The binder covered a patch of beta strands and neighbouring loops on the Ig-like domain of cytochrome c-type biogenesis protein H from Nitrospirales. This surface mixed nonpolar side chains with charged and polar ones.

Target sequence: MPSLKVFGMGAGIILLGGIASYFGLAHGCSKPPTPGNIAGIIAVDPGLADKVNPSATLFIIARKSDVPFGPPLAVQRIQSPEFPFAYTLSGEDVMRPGTPFQGKITVKAKLDADGTVGTQPGDLEGQYGKNPATVGQTEAVDITLNTLH

Starting binder, a 64-residue helical minibinder: SSSRPLTAEEREALDIIYANPFMMDVVKKYVRKKRGGAAAEEGNDADIDDVELAEAAVDVFNQL

Modelled complex:
């Protein structure tokens, strides 16, 4: 069994060299712009901070700007979010599989106390101030929850 | 009670929630809340038929 020591040391050296190159590449590409996404921060208006229900559900909703009715293009649901909340919407969030996530969209967020979507007293909402956004834009799609129901 | 034809809008909404498990969960919660009381309990979903699901899905999508 003379190859056991050589195997362990030889494999370790090769793996360390490969791992170093792999980590270097991954680290250098850790946050490239990704075509077909939008991203931003959802924050609560400071004047409404005491209205945040800690068990509420956050919905992040994107609609095609030319299709204002019916099912949204994409929806993300977050239980008990912490604010400010960093988010990304992508083709993985589309409601109908195979629908392209592209073009002009309107983006809004709702903080819903019981997660059933119906508007109730105490719900918060807001939208991107520069709607419509363009999927793939580099400008952050930031939302302030500034409407109390 | 549950056999009426779905509208095109209702069919689309139903197809989306069957393809999207988290949206199905949202719609079922919406139905439980509308029913109220003991019927609002999680796990009482077995008797929600496709017509009720479709109507609820349309309502949820219009409120998002």
């Amino acid at each position: 069994m003379p190859s056991l020591k050589v195997f362990g040391m030889g494999a370790g050296i090769i793996l360390l060299g490969g791992i170093a190159s792999y980590f270097g590449l991954a680290h250098g590409c850790s946050k490239p712009p990704t075509p077909g996404n939008i991203a931003g921060i959802i924050a609560v208006d400071p004047g409404l901070a005491d209205k945040v229900n800690p068990s509420a559900t956050l919905f992040i909703i994107a609609r095609k700007s030319d299709v204002p009715f019916g099912p949204p293009l994409a929806v993300q649901r977050i239980q008990s979010p912490e604010f400010p909340f960093a988010y990304t919407l992508s083709g993985e969030d589309v409601m109908r599989p195979g629908t392209p996530f592209q073009g002009k969209i309107t983006v809004k967020a709702k903080l819903d106390a019981d997660g059933t979507v119906g508007t109730q007293p105490g719900d918060l909402e807001g939208q991107y101030g520069k709607n419509p956004a363009t999927v793939g834009q580099t400008e952050a799609v930031d939302i302030t929850l500034n409407t109390l129901h | 009670s549950s056999s009426r034809p779905l509208t095109a809008e209702e069919r689309e909404a139903l197809d989306i929630i069957y393809a999207n498990p988290f949206m199905m969960d949202v719609v079922k919660k919406y139905v439980r809340k509308k029913r109220g009381g003991a019927a609002a309990e999680e796990g009482n979903d077995a008797d929600i038929d496709d017509v009720e699901l479709a109507e609820a899905a349309v309502d949820v999508f219009n409120q998002l």

All structures and effects described here were computed, and none came from measurement. Each variant was built on the best design so far, called the template, and compared with it.

At the start, the binder's first helix lay against target P71 and the M95 to P97 loop. Its second helix crossed target F59, V75 and R77 and reached D114 and T116. Its fourth helix and tail met target I61, R63, P71, P72 and V117.

The I17V/F22H variant was predicted to gain affinity for the target. Binder position 17 made no steady contact with either side chain. In the second helix, F22 had rested on target V75 and R77, whereas H22 only grazed R77. The contacts did not explain the gain, and both edits entered the template.

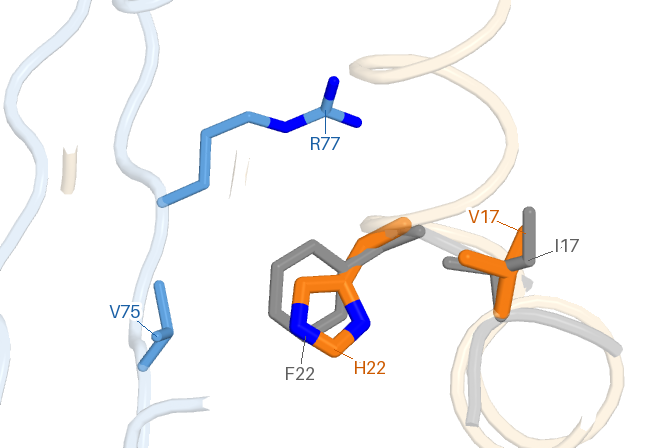
I17V/F22H near target V75 and R77, with old side chains gray, new ones orange and target residues blue. Each close-up shows one of several predicted models, with close polar atoms joined by dashes; a bond that most other predictions lack is treated as absent in the text.

For A19M/N62Q, the predicted outcome was a gain of affinity. In the first helix, A19 had touched target P97, while the longer M19 lay against R96, whose aliphatic stem can offer a nonpolar surface. The binder's Q62 gave up the hydrogen bond from N62 to the backbone of target G70. Neither edit was isolated, and both were carried forward.

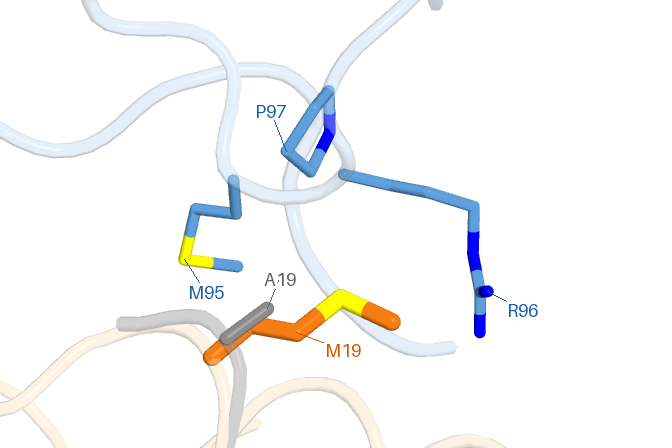
A19M beside target M95, R96 and P97.

In the prediction, F61W/L64V made binding much weaker. The binder's W61 kept the contacts of F61 with target P71, P72 and M95. At the tail, V64 lost the contact L64 had made with target F59, along with a backbone hydrogen bond to K108. Valine may have been too short or tryptophan too bulky, and the template stayed as it was.

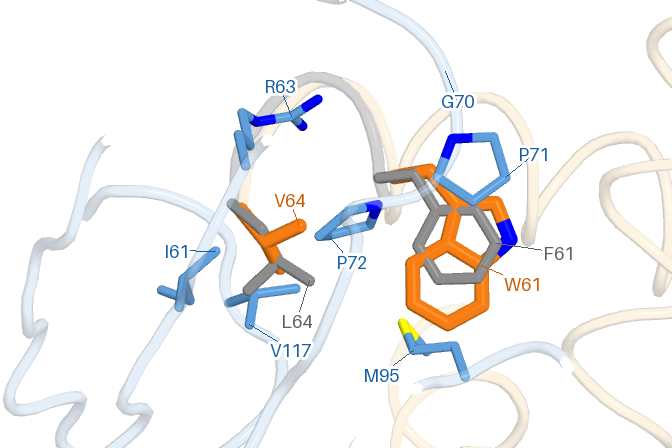
F61W/L64V among target I61, R63, P71, P72, M95 and V117.

The F61R variant was predicted to lose much of its affinity. Arginine kept the backbone hydrogen bond to target R63 and still touched P71, but no longer met P72 or M95. Binder E12 and I16 also lost contact with P71. A charged side chain seemed a poor substitute for a ring in this nonpolar nook, and the edit was dropped.

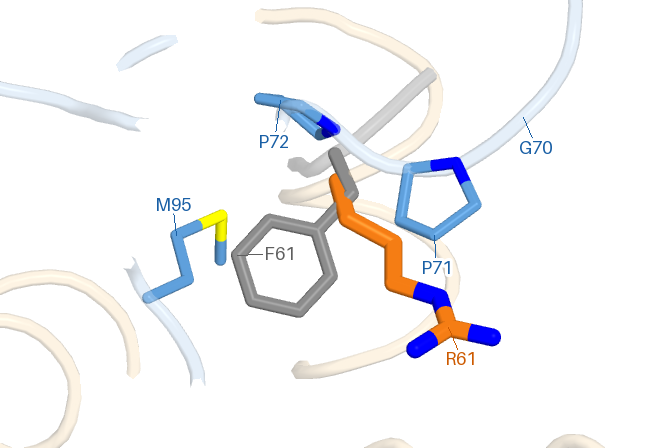
F61R beside target P71, P72 and M95.

For D25H/K29N, the computed outcome was a loss of affinity. In the second helix, the salt bridge from D25 to target R77 became a hydrogen bond from H25. N29 removed the positive charge that K29 had held near R77, but that relief apparently did not make up for the lost pairing. Binder N20 also lost its hold on target M95, and neither edit was kept.

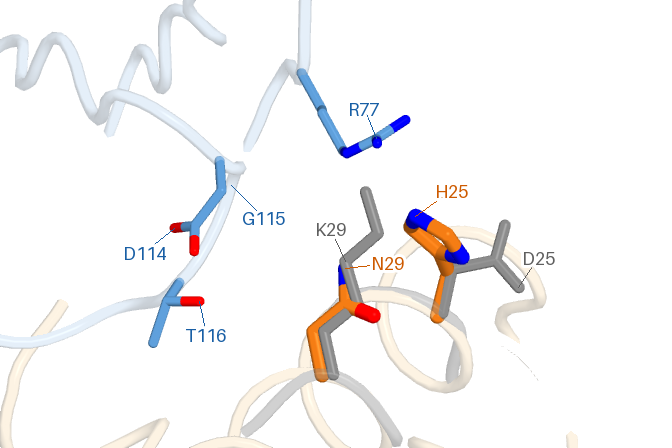
D25H/K29N near target R77, D114 and T116.

According to the prediction, F61V/Q63K would make binding far weaker. The binder's small V61 reached target P71 but not P72 or M95, and its L64 lost contact with target F59. K63 kept the backbone hydrogen bond to target K110 and added contact with V117. The missing ring was a plausible cause, though the added charge could have contributed. Both edits were discarded.

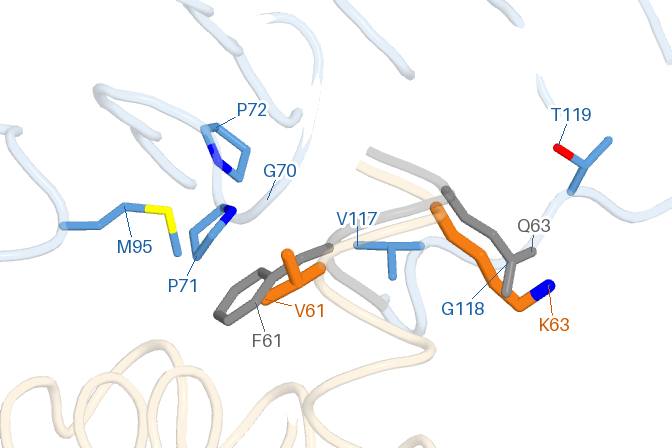
F61V/Q63K near target P71, P72, M95 and V117.

The M19R/Q63L variant was expected to lose affinity. Where M19 had rested on target R96, R19 touched P97 and brought a like charge close to R96. The binder's L63 retained the backbone bond to target K110 and settled against V117 and G118. The template was unchanged.

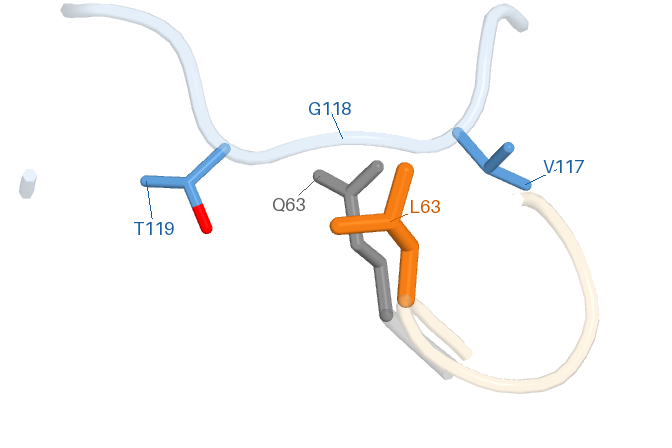
Q63L beside target V117, G118 and T119.

For Q63L alone, the predicted outcome was essentially no change in affinity, so it was not adopted. Leucine again added contact with target V117 and G118, to no evident benefit. This pointed to M19R as the source of the previous loss, probably through repulsion from target R96.

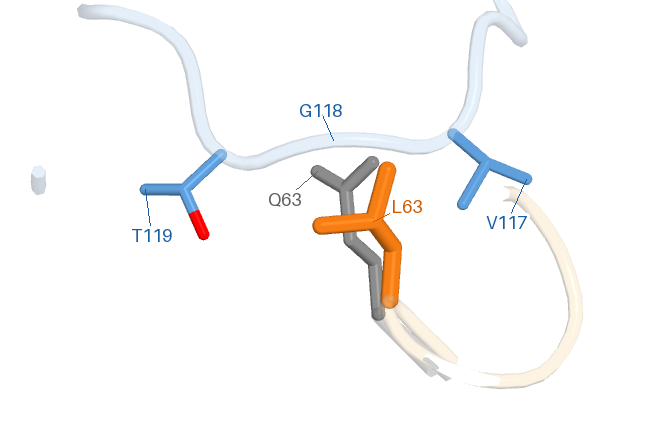
Q63L on its own, with target V117, G118 and T119.

As modelled, D25S/K33T would make binding weaker. The binder's S25 only brushed target R77, ending that salt bridge. Farther along the helix, T33 still touched target T116 but lacked the salt bridge to D114 and the hydrogen bond to Q120 that K33 had made. Either loss could have mattered, and the pair was set aside.

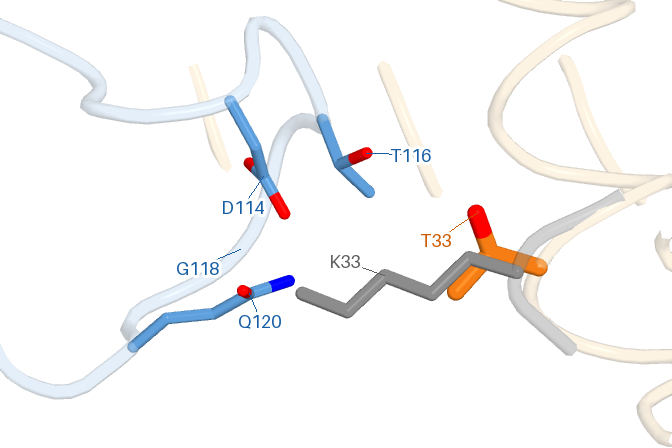
K33T near target D114, T116 and Q120.

The M23S/Y30T variant was predicted to lose affinity. Binder M23 had lain across target V75 and M95, while serine scarcely reached M95. T30 replaced a glancing contact with target T116 by a hydrogen bond to its backbone. That bond perhaps could not repay the lost nonpolar cover, and neither edit was retained.

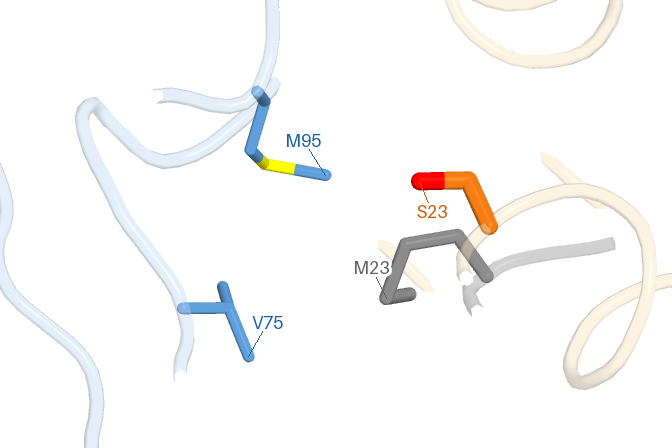
M23S beside target V75 and M95.

For D15Q/Q63L, the computed outcome was about the same affinity. In the first helix, D15 had only grazed target R96, and Q15 formed a hydrogen bond to it, but binder M19 lost its contact with that arginine. L63 met target V117 and G118 as before. One interaction may simply have replaced another, and the template stood.

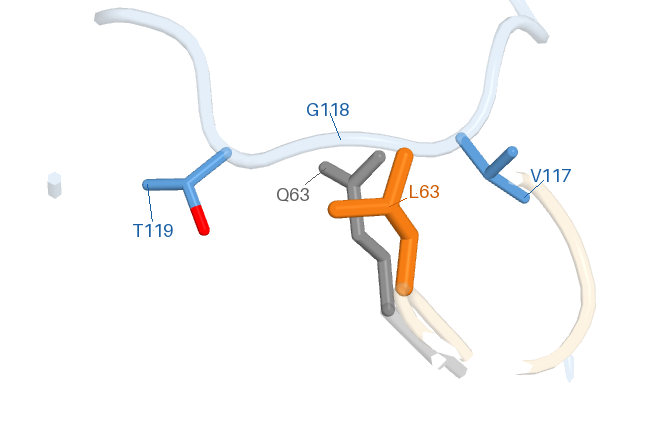
Q63L, here paired with D15Q, beside target V117, G118 and T119.

In the prediction, F61M made binding weaker. Methionine preserved contact with target P71 and P72 but not M95, and binder M23 lost contact with target V75. The penalty was smaller than for arginine, suggesting that nonpolar character helped but that the shape of phenylalanine mattered too. F61 remained.

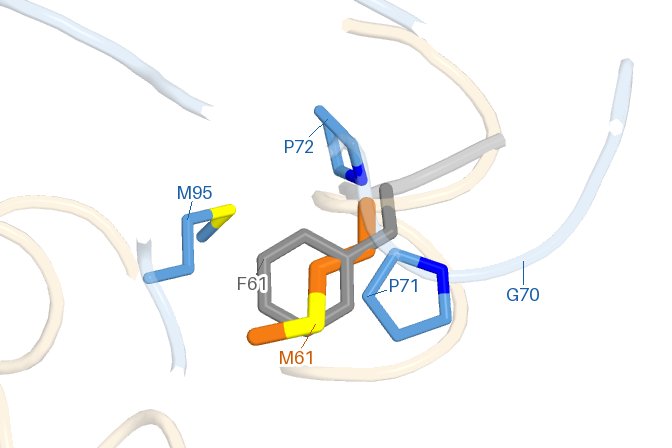
F61M beside target P71, P72 and M95.

The Q63S variant was predicted to keep roughly the affinity of the template, and was not carried forward. Serine touched target V117 and maintained the bond to K110. Since that bond came from the binder's backbone, it could plausibly survive quite different side chains.

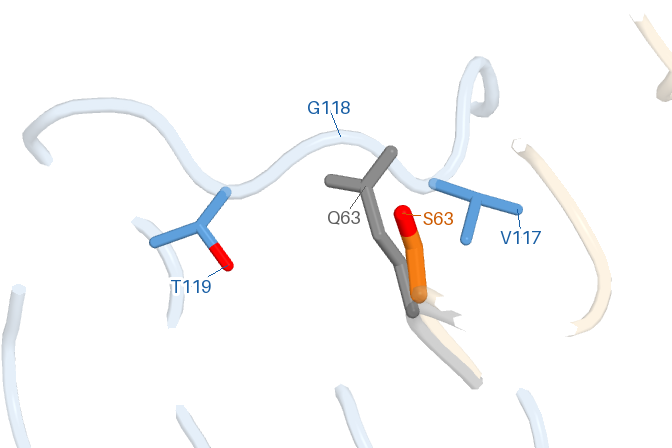
Q63S beside target V117, G118 and T119.

For K33T alone, the predicted outcome was little change in affinity, and the template kept K33. The links to target D114 and Q120 disappeared again, while binder K29 moved away from target R77 and bonded to the backbone of D114, perhaps compensating. This implicated D25S in the earlier loss with D25S/K33T. The two salt bridges appeared unequal in value.

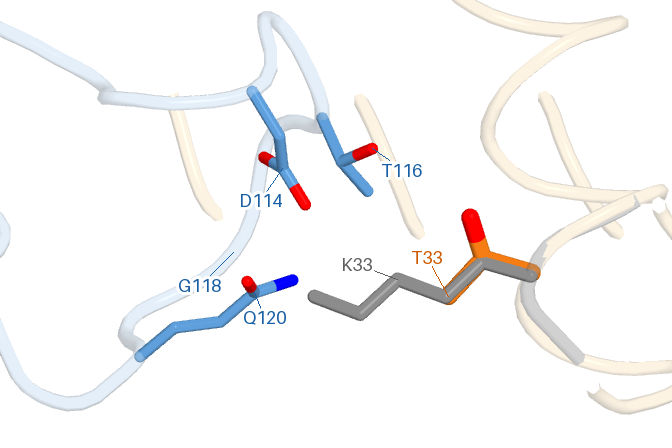
K33T on its own, with target D114, T116 and Q120.

By the computed estimate, Q63N/L64A would make binding much weaker. The binder's N63 kept the backbone bond to target K110. A64, however, lost the contacts leucine had made with target F59, I61, P72 and V117, plus the backbone bond to R63. Given the tolerance seen at binder position 63, the vacated hydrophobic pocket was the likelier cause. Both edits were dropped.

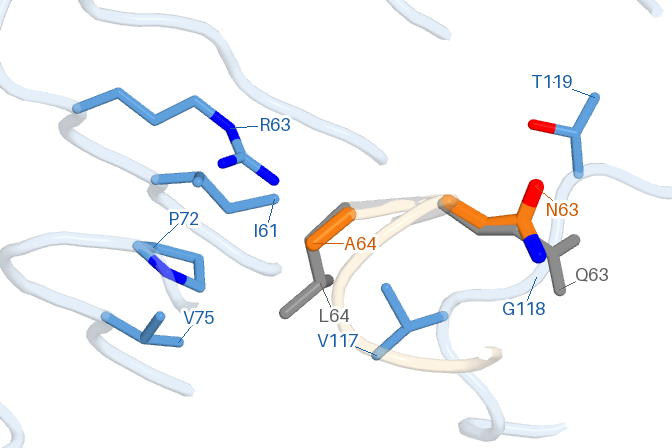
Q63N/L64A among target I61, R63, P72, V75 and V117.

The H22M variant was predicted to gain affinity, and became the template. Histidine had only skimmed target R77, whereas methionine lay against both V75 and R77, although binder M23 and N20 gave up some packing. The original F22 had touched the same residues, so contact alone was probably not the whole explanation. A flexible side chain may have fitted this strand surface more easily than a ring.

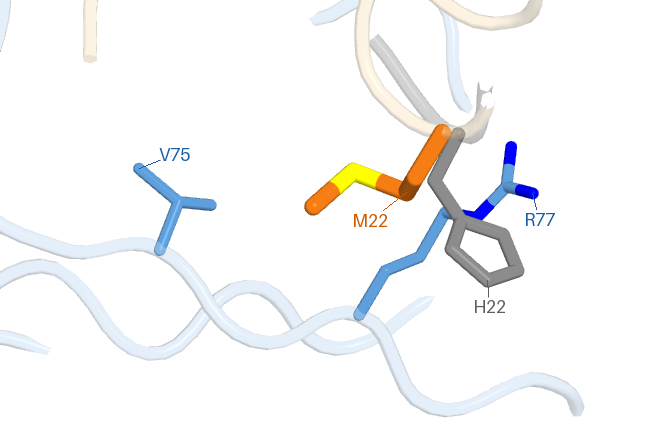
H22M beside target V75 and R77.

For N20H/D25N, the predicted outcome was a large loss of affinity. In the loop after the first helix, H20 kept the hydrogen bond from N20 to the backbone of target M95. The neutral N25 had no steady contact, and binder V26 also lost touch with target R77. A new salt bridge from binder E12 to target R96 did not rescue the variant. The result fitted a need for negative charge at binder position 25, though histidine's bulk could also have hurt, and neither edit was kept.

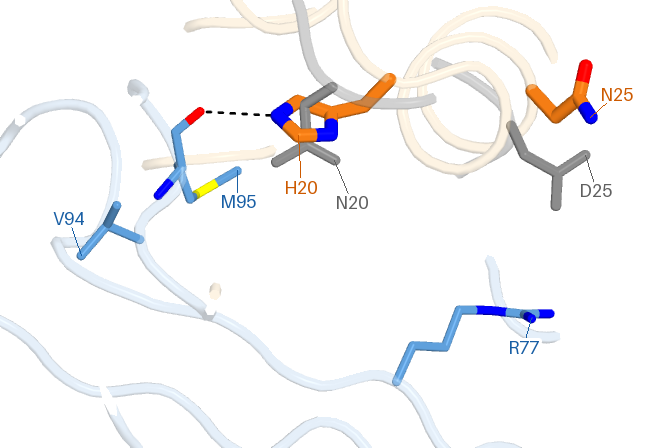
N20H/D25N near target R77, V94 and M95.

As modelled, M22Y/Q62M would make binding far weaker. The binder's Y22 touched target R77 but lost V75, and its V26 lost contact with R77. Position 62 only brushed target R63 with either side chain. A rigid tyrosine may have disturbed the seating of the second helix, but the edits were not separated, and both were discarded.

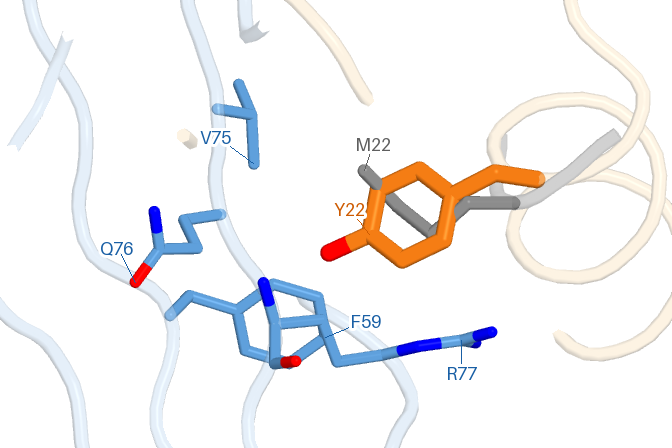
M22Y near target F59, V75, Q76 and R77.

The best design overall carried I17V/A19M/F22M/N62Q. It was predicted to bind far better than the starting binder, with a confidently modelled interface.

Final sequence: SSSRPLTAEEREALDIVYMNPMMMDVVKKYVRKKRGGAAAEEGNDADIDDVELAEAAVDVFQQL

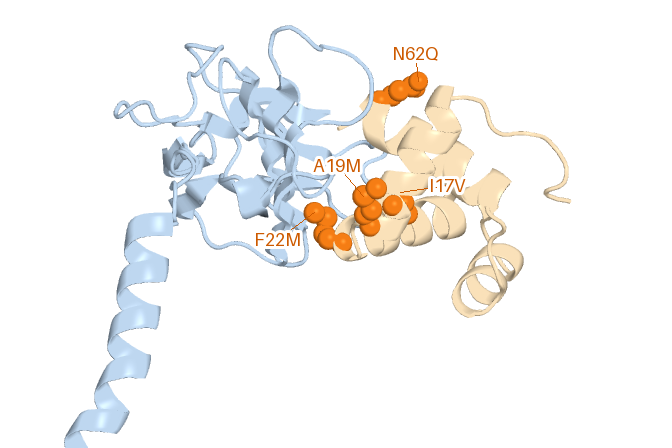
The final complex, with the target pale blue, the binder pale orange and side chains that differ from the start as orange spheres.

The predictions favored a binder anchored by F61, with its ring against target P71, P72 and M95, and by L64, long enough to span target F59, I61, P72 and V117. Every variant that altered either one fared worse, although L64 was never changed alone. Around this core they favored methionine at binder position 22, over target V75 and R77, and, on the evidence of paired edits, methionines at 19 and 23, against the target's M95 to P97 loop.

Among the polar contacts, the predictions favored keeping the acidic D25 opposite target R77, while the binder's K33 and the side chain at its position 63 were more forgiving. They argued against positive charge at binder positions 19 and 61, against shrinking the nonpolar anchors and, less certainly, against tyrosine at 22.